A methionine on one of the target's β-strands sat among several leucines, forming a nonpolar patch bordered by charged and polar residues. The target was UPF0248 protein YN1551_2990 from Saccharolobus islandicus, and the binder was a nanobody. All structures and effects on binding described here were computed, and none was tested experimentally.

Target sequence: MKIKDAVNMIRWEYREKIDDYVIIIIDRLTENGLKEISFSELDAVDNNYLYLKSEENTVIPLHRVLMIKRKSDNALIWKR

Starting nanobody: EVQLVESGGGVVQPGGSLRLSCAASGFTVEDSILYWYRQAAGIERELIASITWQGDTDYVDSVKGRFTISRDNSENTMYLQMNSLRAEDTGLYYCAAYNIRLMSSQMDLYWGQGTLVTVSS

Structure prediction before any mutation:
Amino acid sequence: MKIKDAVNMIRWEYREKIDDYVIIIIDRLTENGLKEISFSELDAVDNNYLYLKSEENTVIPLHRVLMIKRKSDNALIWKR
Amino acid sequence: EVQLVESGGGVVQPGGSLRLSCAASGFTVEDSILYWYRQAAGIERELIASITWQGDTDYVDSVKGRFTISRDNSENTMYLQMNSLRAEDTGLYYCAAYNIRLMSSQMDLYWGQGTLVTVSS
Repeated sequence: MKIKDAVNMIRWEYREKIDDYVIIIIDRLTENGLKEISFSELDAVDNNYLYLKSEENTVIPLHRVLMIKRKSDNALIWKR
Repeated sequence: EVQLVESGGGVVQPGGSLRLSCAASGFTVEDSILYWYRQAAGIERELIASITWQGDTDYVDSVKGRFTISRDNSENTMYLQMNSLRAEDTGLYYCAAYNIRLMSSQMDLYWGQGTLVTVSS
């Protein structure tokens, strides 16, 4: 399953628990090289980008996404 | 129990090479993101290389072309090949790991204890 399809499936199927899902990306500015983005911060996704709900309209390339996890049980939902 | 053990550090002349090893137990390197960090005296620990479970590597600019991170899933070990060493490469080298099955996104990495690399003439 491609990352765009996984993101859209999660947003639809788990919309009532969306705060429990996080996207993990590569981020060299953090100590461990990873950054967590909550699905509650997500505005939209297309074939190339995640769009966040920030006032800056932050855009994250999909190729930086490593995995999606569920916080409550640490389930690995999707990995690249 | 989770454990990371570095080896291969030592004293080497400028222009020389060293290969560091990091043996893992308690988790598999195959299901991990693996990292090398270094710490020179008086500065904060710096991430210098990483490798994902799919083999994608990344390096800080100061080591690109000279250092190579790799792993051997069958021996549950990762490596850092360091070539063309310079005095500024001197420091304590740590391996670290994020295991995708055991760790939450909020947990600190698993860490080794470090191995010392000294580059001097």

Numbering runs sequentially along each chain rather than by an antibody scheme. Every mutation was in the binder, and the starting nanobody served as the first lead.

## Candidate 1: Gln106→Asn

Gln106, in the third binding loop (CDR3), hydrogen-bonded to target Glu36. Shortening it to asparagine left predicted binding essentially unchanged, and the starting design stayed. Asn106 hardly reached Glu36, suggesting that the bond had been worth little.

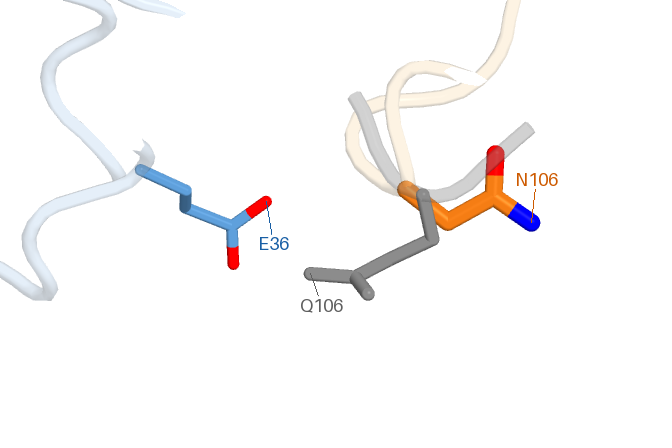
Gln106→Asn beside target Glu36, with the old side chain gray, the new one orange and the target's residues blue. Each close-up shows one of several predicted models, with close polar atoms joined by dashes; the discussion ignores those that don't recur across predictions.

## Candidate 2: Gln54→Phe

In CDR2, Gln54 lay against target Arg80 and hydrogen-bonded to its backbone. With phenylalanine, predicted binding was stronger, and this became the current lead. The ring rested on both Arg80 and target Leu66, so added nonpolar contact probably outweighed the lost bond.

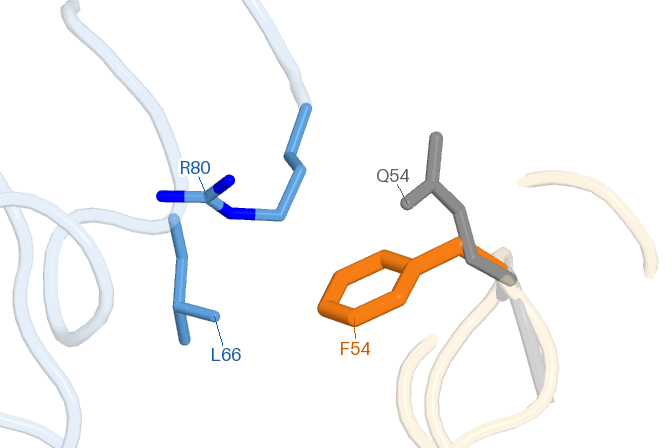
Gln54→Phe with target Leu66 and Arg80.

## Candidate 3: Trp53→Gln

The neighboring Trp53 covered target Leu66, Met67 and Lys79 and hydrogen-bonded to the Arg80 backbone. The modelled interface deteriorated sharply with glutamine, which was dropped. No reliable binding arrangement emerged, plausibly because a small polar side chain could not replace the broad indole ring.

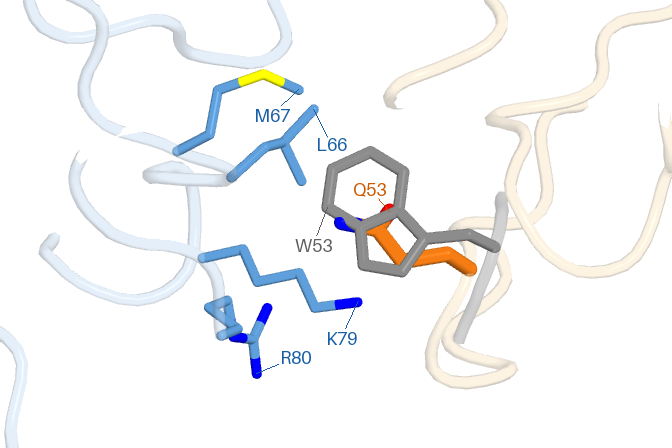
Trp53→Gln with target Leu66, Met67, Lys79 and Arg80.

## Candidate 4: Ser104→Arg and Gln106→Val

In the current lead's CDR3, Ser104 only grazed target Asn74, and Gln106 only grazed Glu36. The pair of mutations improved predicted binding, and both were carried forward.

Arg104 leaned on Asn74 and hydrogen-bonded to the backbone of target Lys71. Val106 nestled against target Ile24, Leu34 and Glu36, with a backbone hydrogen bond to Asn32, while binder Ser105 lost its contacts. Valine likely suited this partly nonpolar surface, although this candidate could not separate the two effects.

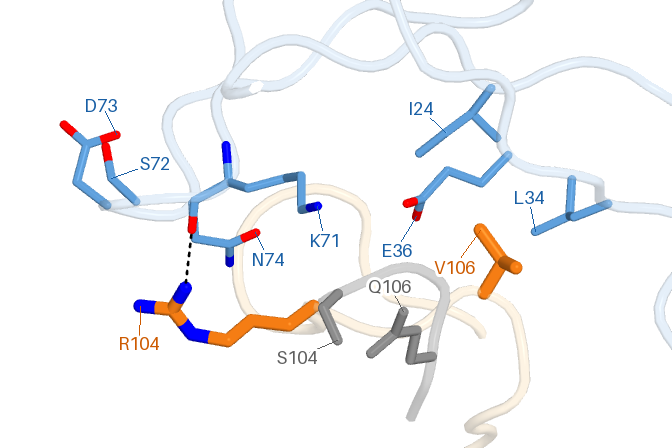
Ser104→Arg and Gln106→Val near target Ile24, Leu34, Glu36, Lys71 and Asn74, with the old binder overlaid on the new pose.

## Candidate 5: Ile100→Phe and Leu102→Ser

Ile100 in CDR3 touched target Met67 and Leu76 and made a backbone hydrogen bond to Lys69, while the Leu102 backbone bonded to target Asn74. Predicted binding stayed about level, so neither mutation was kept. Phe100 preserved its predecessor's contacts and added target Lys79, but Ser102 lost the Asn74 bond. Gains and losses may have cancelled.

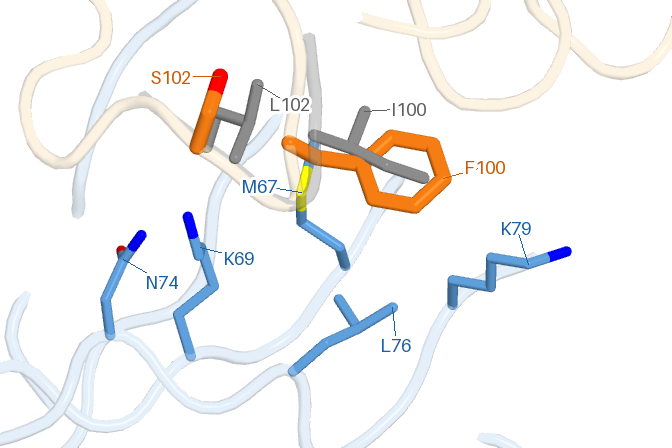
Ile100→Phe and Leu102→Ser with target Met67, Lys69, Asn74, Leu76 and Lys79.

## Candidate 6: Leu102→Ser and Arg104→Tyr

Leu102 and Arg104 both met target Asn74, and the arginine also bonded to the Lys71 backbone. The modelled interaction got weaker, and the current lead stood. Ser102 kept the backbone bond this time, while Tyr104 lay against target Asp73 and Asn74 without bonding to Lys71. Losses elsewhere, including the contact of binder Trp53 with target Lys79, may have contributed, but neither mutation could be blamed alone.

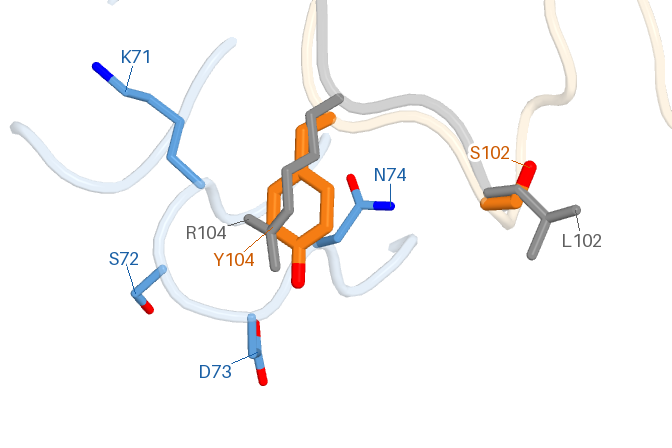
Leu102→Ser and Arg104→Tyr beside target Lys71 through Asn74.

## Candidate 7: Arg104→Thr

Arg104, the partner of target Lys71 and Asn74, was next replaced on its own. Predicted binding was effectively unchanged, and arginine remained. Thr104 still touched Asn74 but lacked the Lys71 bond, which therefore seemed dispensable.

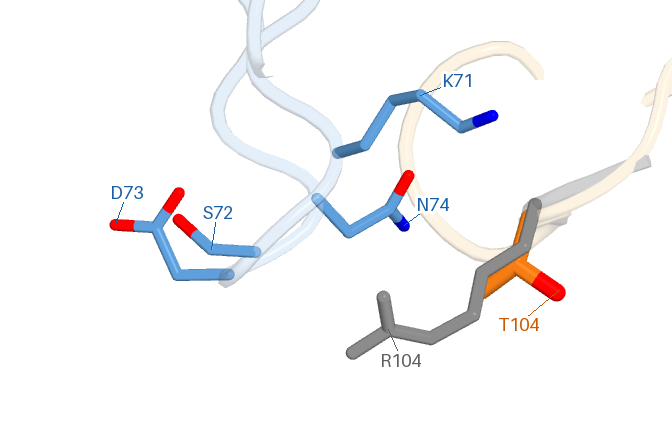
Arg104→Thr beside target Lys71 through Asn74.

## Candidate 8: Arg104→Ser

The same arginine, with its Lys71 and Asn74 contacts, was returned to the original serine. Predicted binding was slightly reduced, so the reversal was not adopted. Like threonine, serine touched Asn74 without bonding to Lys71. The contacts did not explain the difference, though a little extra bulk may have helped here.

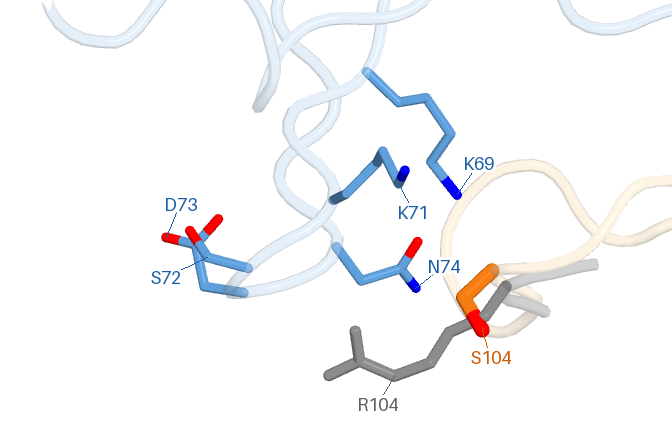
Arg104→Ser with target Lys69 and Lys71 through Asn74.

## Candidate 9: Ile33→Val and Leu102→Arg

Ile33 in CDR1 rested on target Leu34, and Leu102 bonded to Asn74 through its backbone. The modelled interaction held about steady, leaving the current lead in place. Val33 made no lasting target contact, apparently at little cost. Arg102 retained the Asn74 bond, as a main-chain interaction often allows.

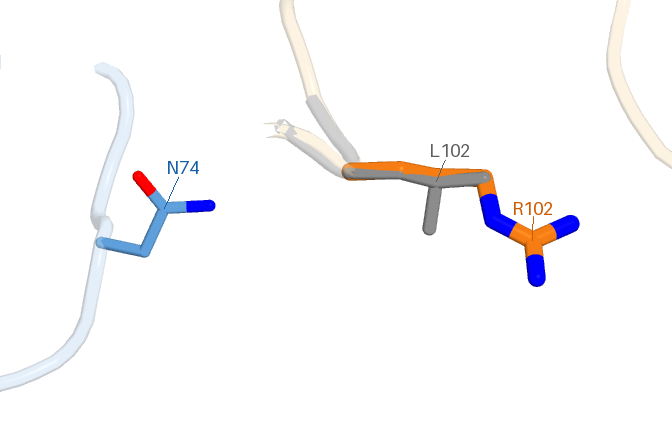
Leu102→Arg beside target Asn74.

## Candidate 10: Met103→Ala

Met103 in CDR3 engaged the target through a backbone hydrogen bond to Lys69. Trimming it to alanine improved the modelled interface and gave a new current lead. The Ala103 backbone bonded to both Lys69 and Asn74, and binder Ile100 reached target Lys79. A smaller side chain may have let the loop settle better, despite several lost contacts, including the bond from binder Arg104 to target Lys71.

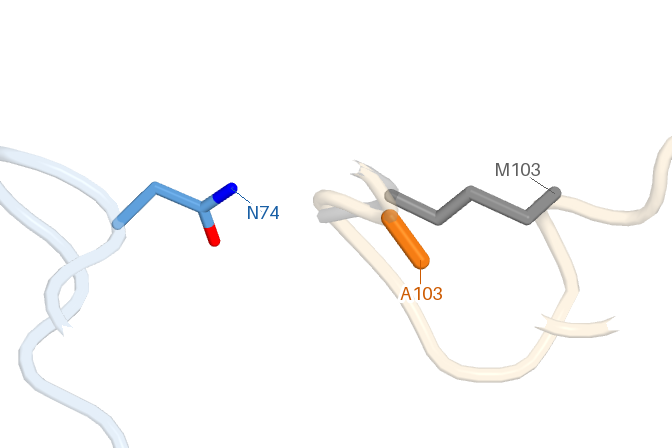
Met103→Ala beside target Asn74.

## Candidate 11: Arg101→Tyr and Val106→Ile

In CDR3, Arg101 made a backbone hydrogen bond to target Asn74, while Val106 touched Ile24 and Leu34 and bonded to Asn32. There was no clear change in predicted binding, and the pair was set aside. Tyr101 added target Leu76, and Ile106 added Lys35 and Glu36. Binder Leu102 and Arg104 lost hold of Asn74, however, perhaps offsetting those gains.

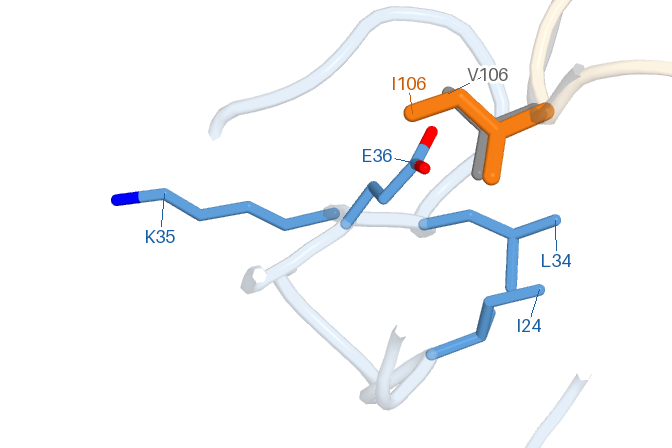
Val106→Ile with target Ile24, Leu34, Lys35 and Glu36.

## Candidate 12: Ile100→Trp and Arg101→Glu

Ile100 lay across target Met67, Leu76 and Lys79, next to the backbone bond from Arg101 to target Asn74. Predicted binding was weaker, so both mutations were discarded. Both positions kept their backbone bonds, but Trp100 lost Met67. The indole may have been too bulky, although the charge reversal at 101 could also have mattered.

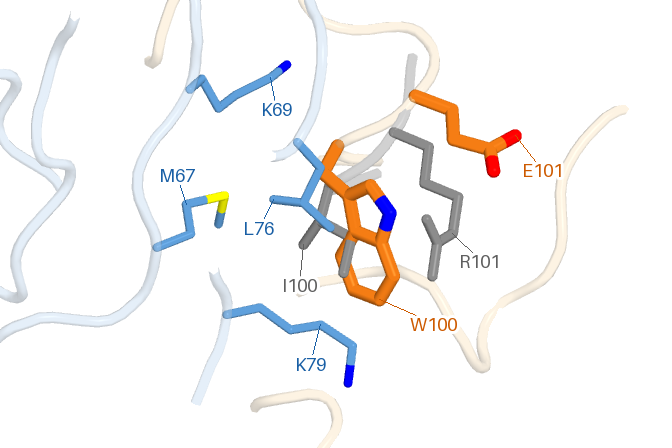
Ile100→Trp and Arg101→Glu with target Met67, Lys69, Leu76 and Lys79.

## Candidate 13: Tyr98→Gly and Met107→Thr

Within CDR3, Tyr98 spanned target Leu34 and Met67, whereas Met107 merely brushed Glu31 and Asn32. The modelled interaction got far weaker, and the current lead was retained. Gly98 had no stable target contact, Thr107 only skimmed Asn32, and binder Tyr35 lost its bond to that residue. Losing the ring and loosening the backbone was a plausible cause, but neither mutation was tried alone.

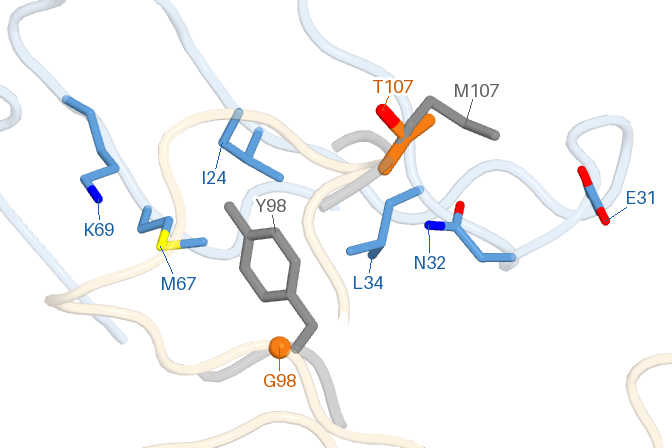
Tyr98→Gly and Met107→Thr near target Glu31, Asn32, Leu34 and Met67.

## Candidate 14: Arg101→Tyr

Arg101, backbone-bonded to target Asn74, now became tyrosine without a second mutation. Predicted binding was about the same, and arginine stayed. Tyr101 kept the bond and gained target Leu76, while binder Leu102 and Arg104 again lost Asn74, suggesting an even trade.

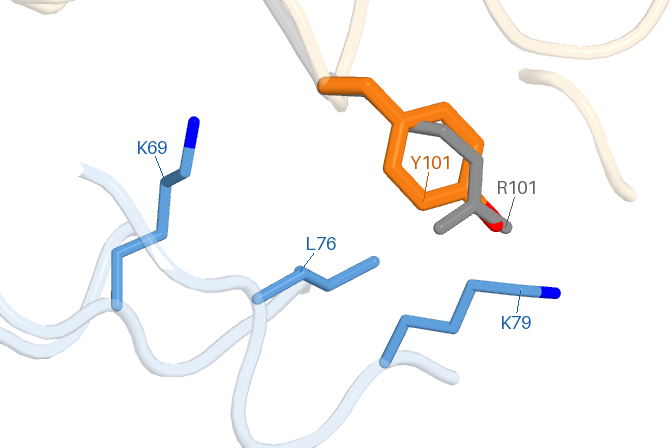
Arg101→Tyr with target Lys69, Leu76 and Lys79.

## Candidate 15: Tyr35→His

Tyr35 in CDR1 pressed against target Asn32 and hydrogen-bonded to its backbone. Histidine reduced predicted binding and was not kept. It scarcely contacted Asn32, probably because it lacked the reach of tyrosine's hydroxyl.

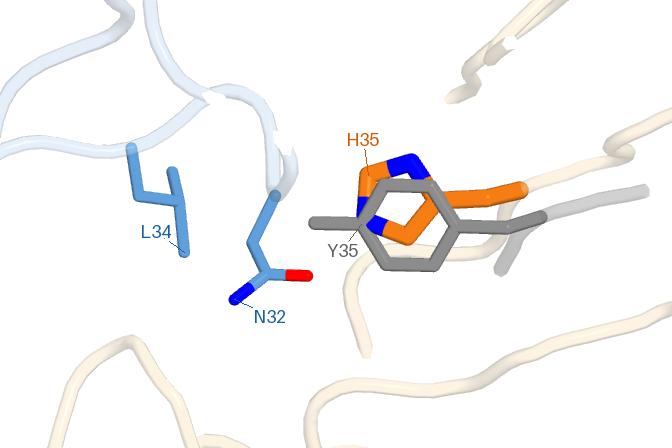
Tyr35→His with target Asn32 and Leu34.

## The resulting design

Candidate 10 was the best overall, carrying Gln54→Phe, Met103→Ala, Ser104→Arg and Gln106→Val. Its predicted binding was far stronger than that of the start, and its interface was modelled with confidence.

Final nanobody: EVQLVESGGGVVQPGGSLRLSCAASGFTVEDSILYWYRQAAGIERELIASITWFGDTDYVDSVKGRFTISRDNSENTMYLQMNSLRAEDTGLYYCAAYNIRLARSVMDLYWGQGTLVTVSS

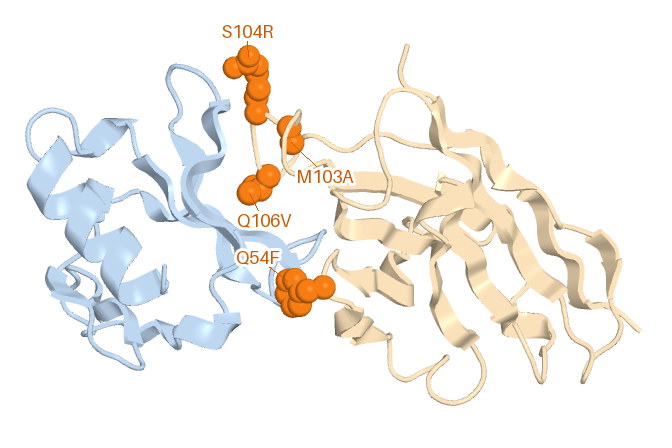
The final complex, with the target pale blue, the binder pale orange and side chains that differ from the start as orange spheres.

The predictions favored nonpolar cover over the target's strands. Binder Trp53 and Phe54 supplied aromatic rings around target Leu66, while Tyr98 and Ile100 joined Trp53 on Met67. Valine or isoleucine at binder position 106 suited target Ile24 and Leu34. On the target's loops, Asn32 favored the reach of binder Tyr35, and Arg28 formed a salt bridge with binder Asp58, which was never varied.

Binder positions 101 to 103 held target Asn74 and Lys69 through the backbone. Alanine was preferred to methionine at 103, while 101 and 102 tolerated some variety and 104 accepted arginine or threonine. The predictions argued against shrinking Trp53 or Tyr35 and, from paired mutations only, against glycine at 98, tryptophan at 100 with glutamate at 101, and serine at 102 with tyrosine at 104.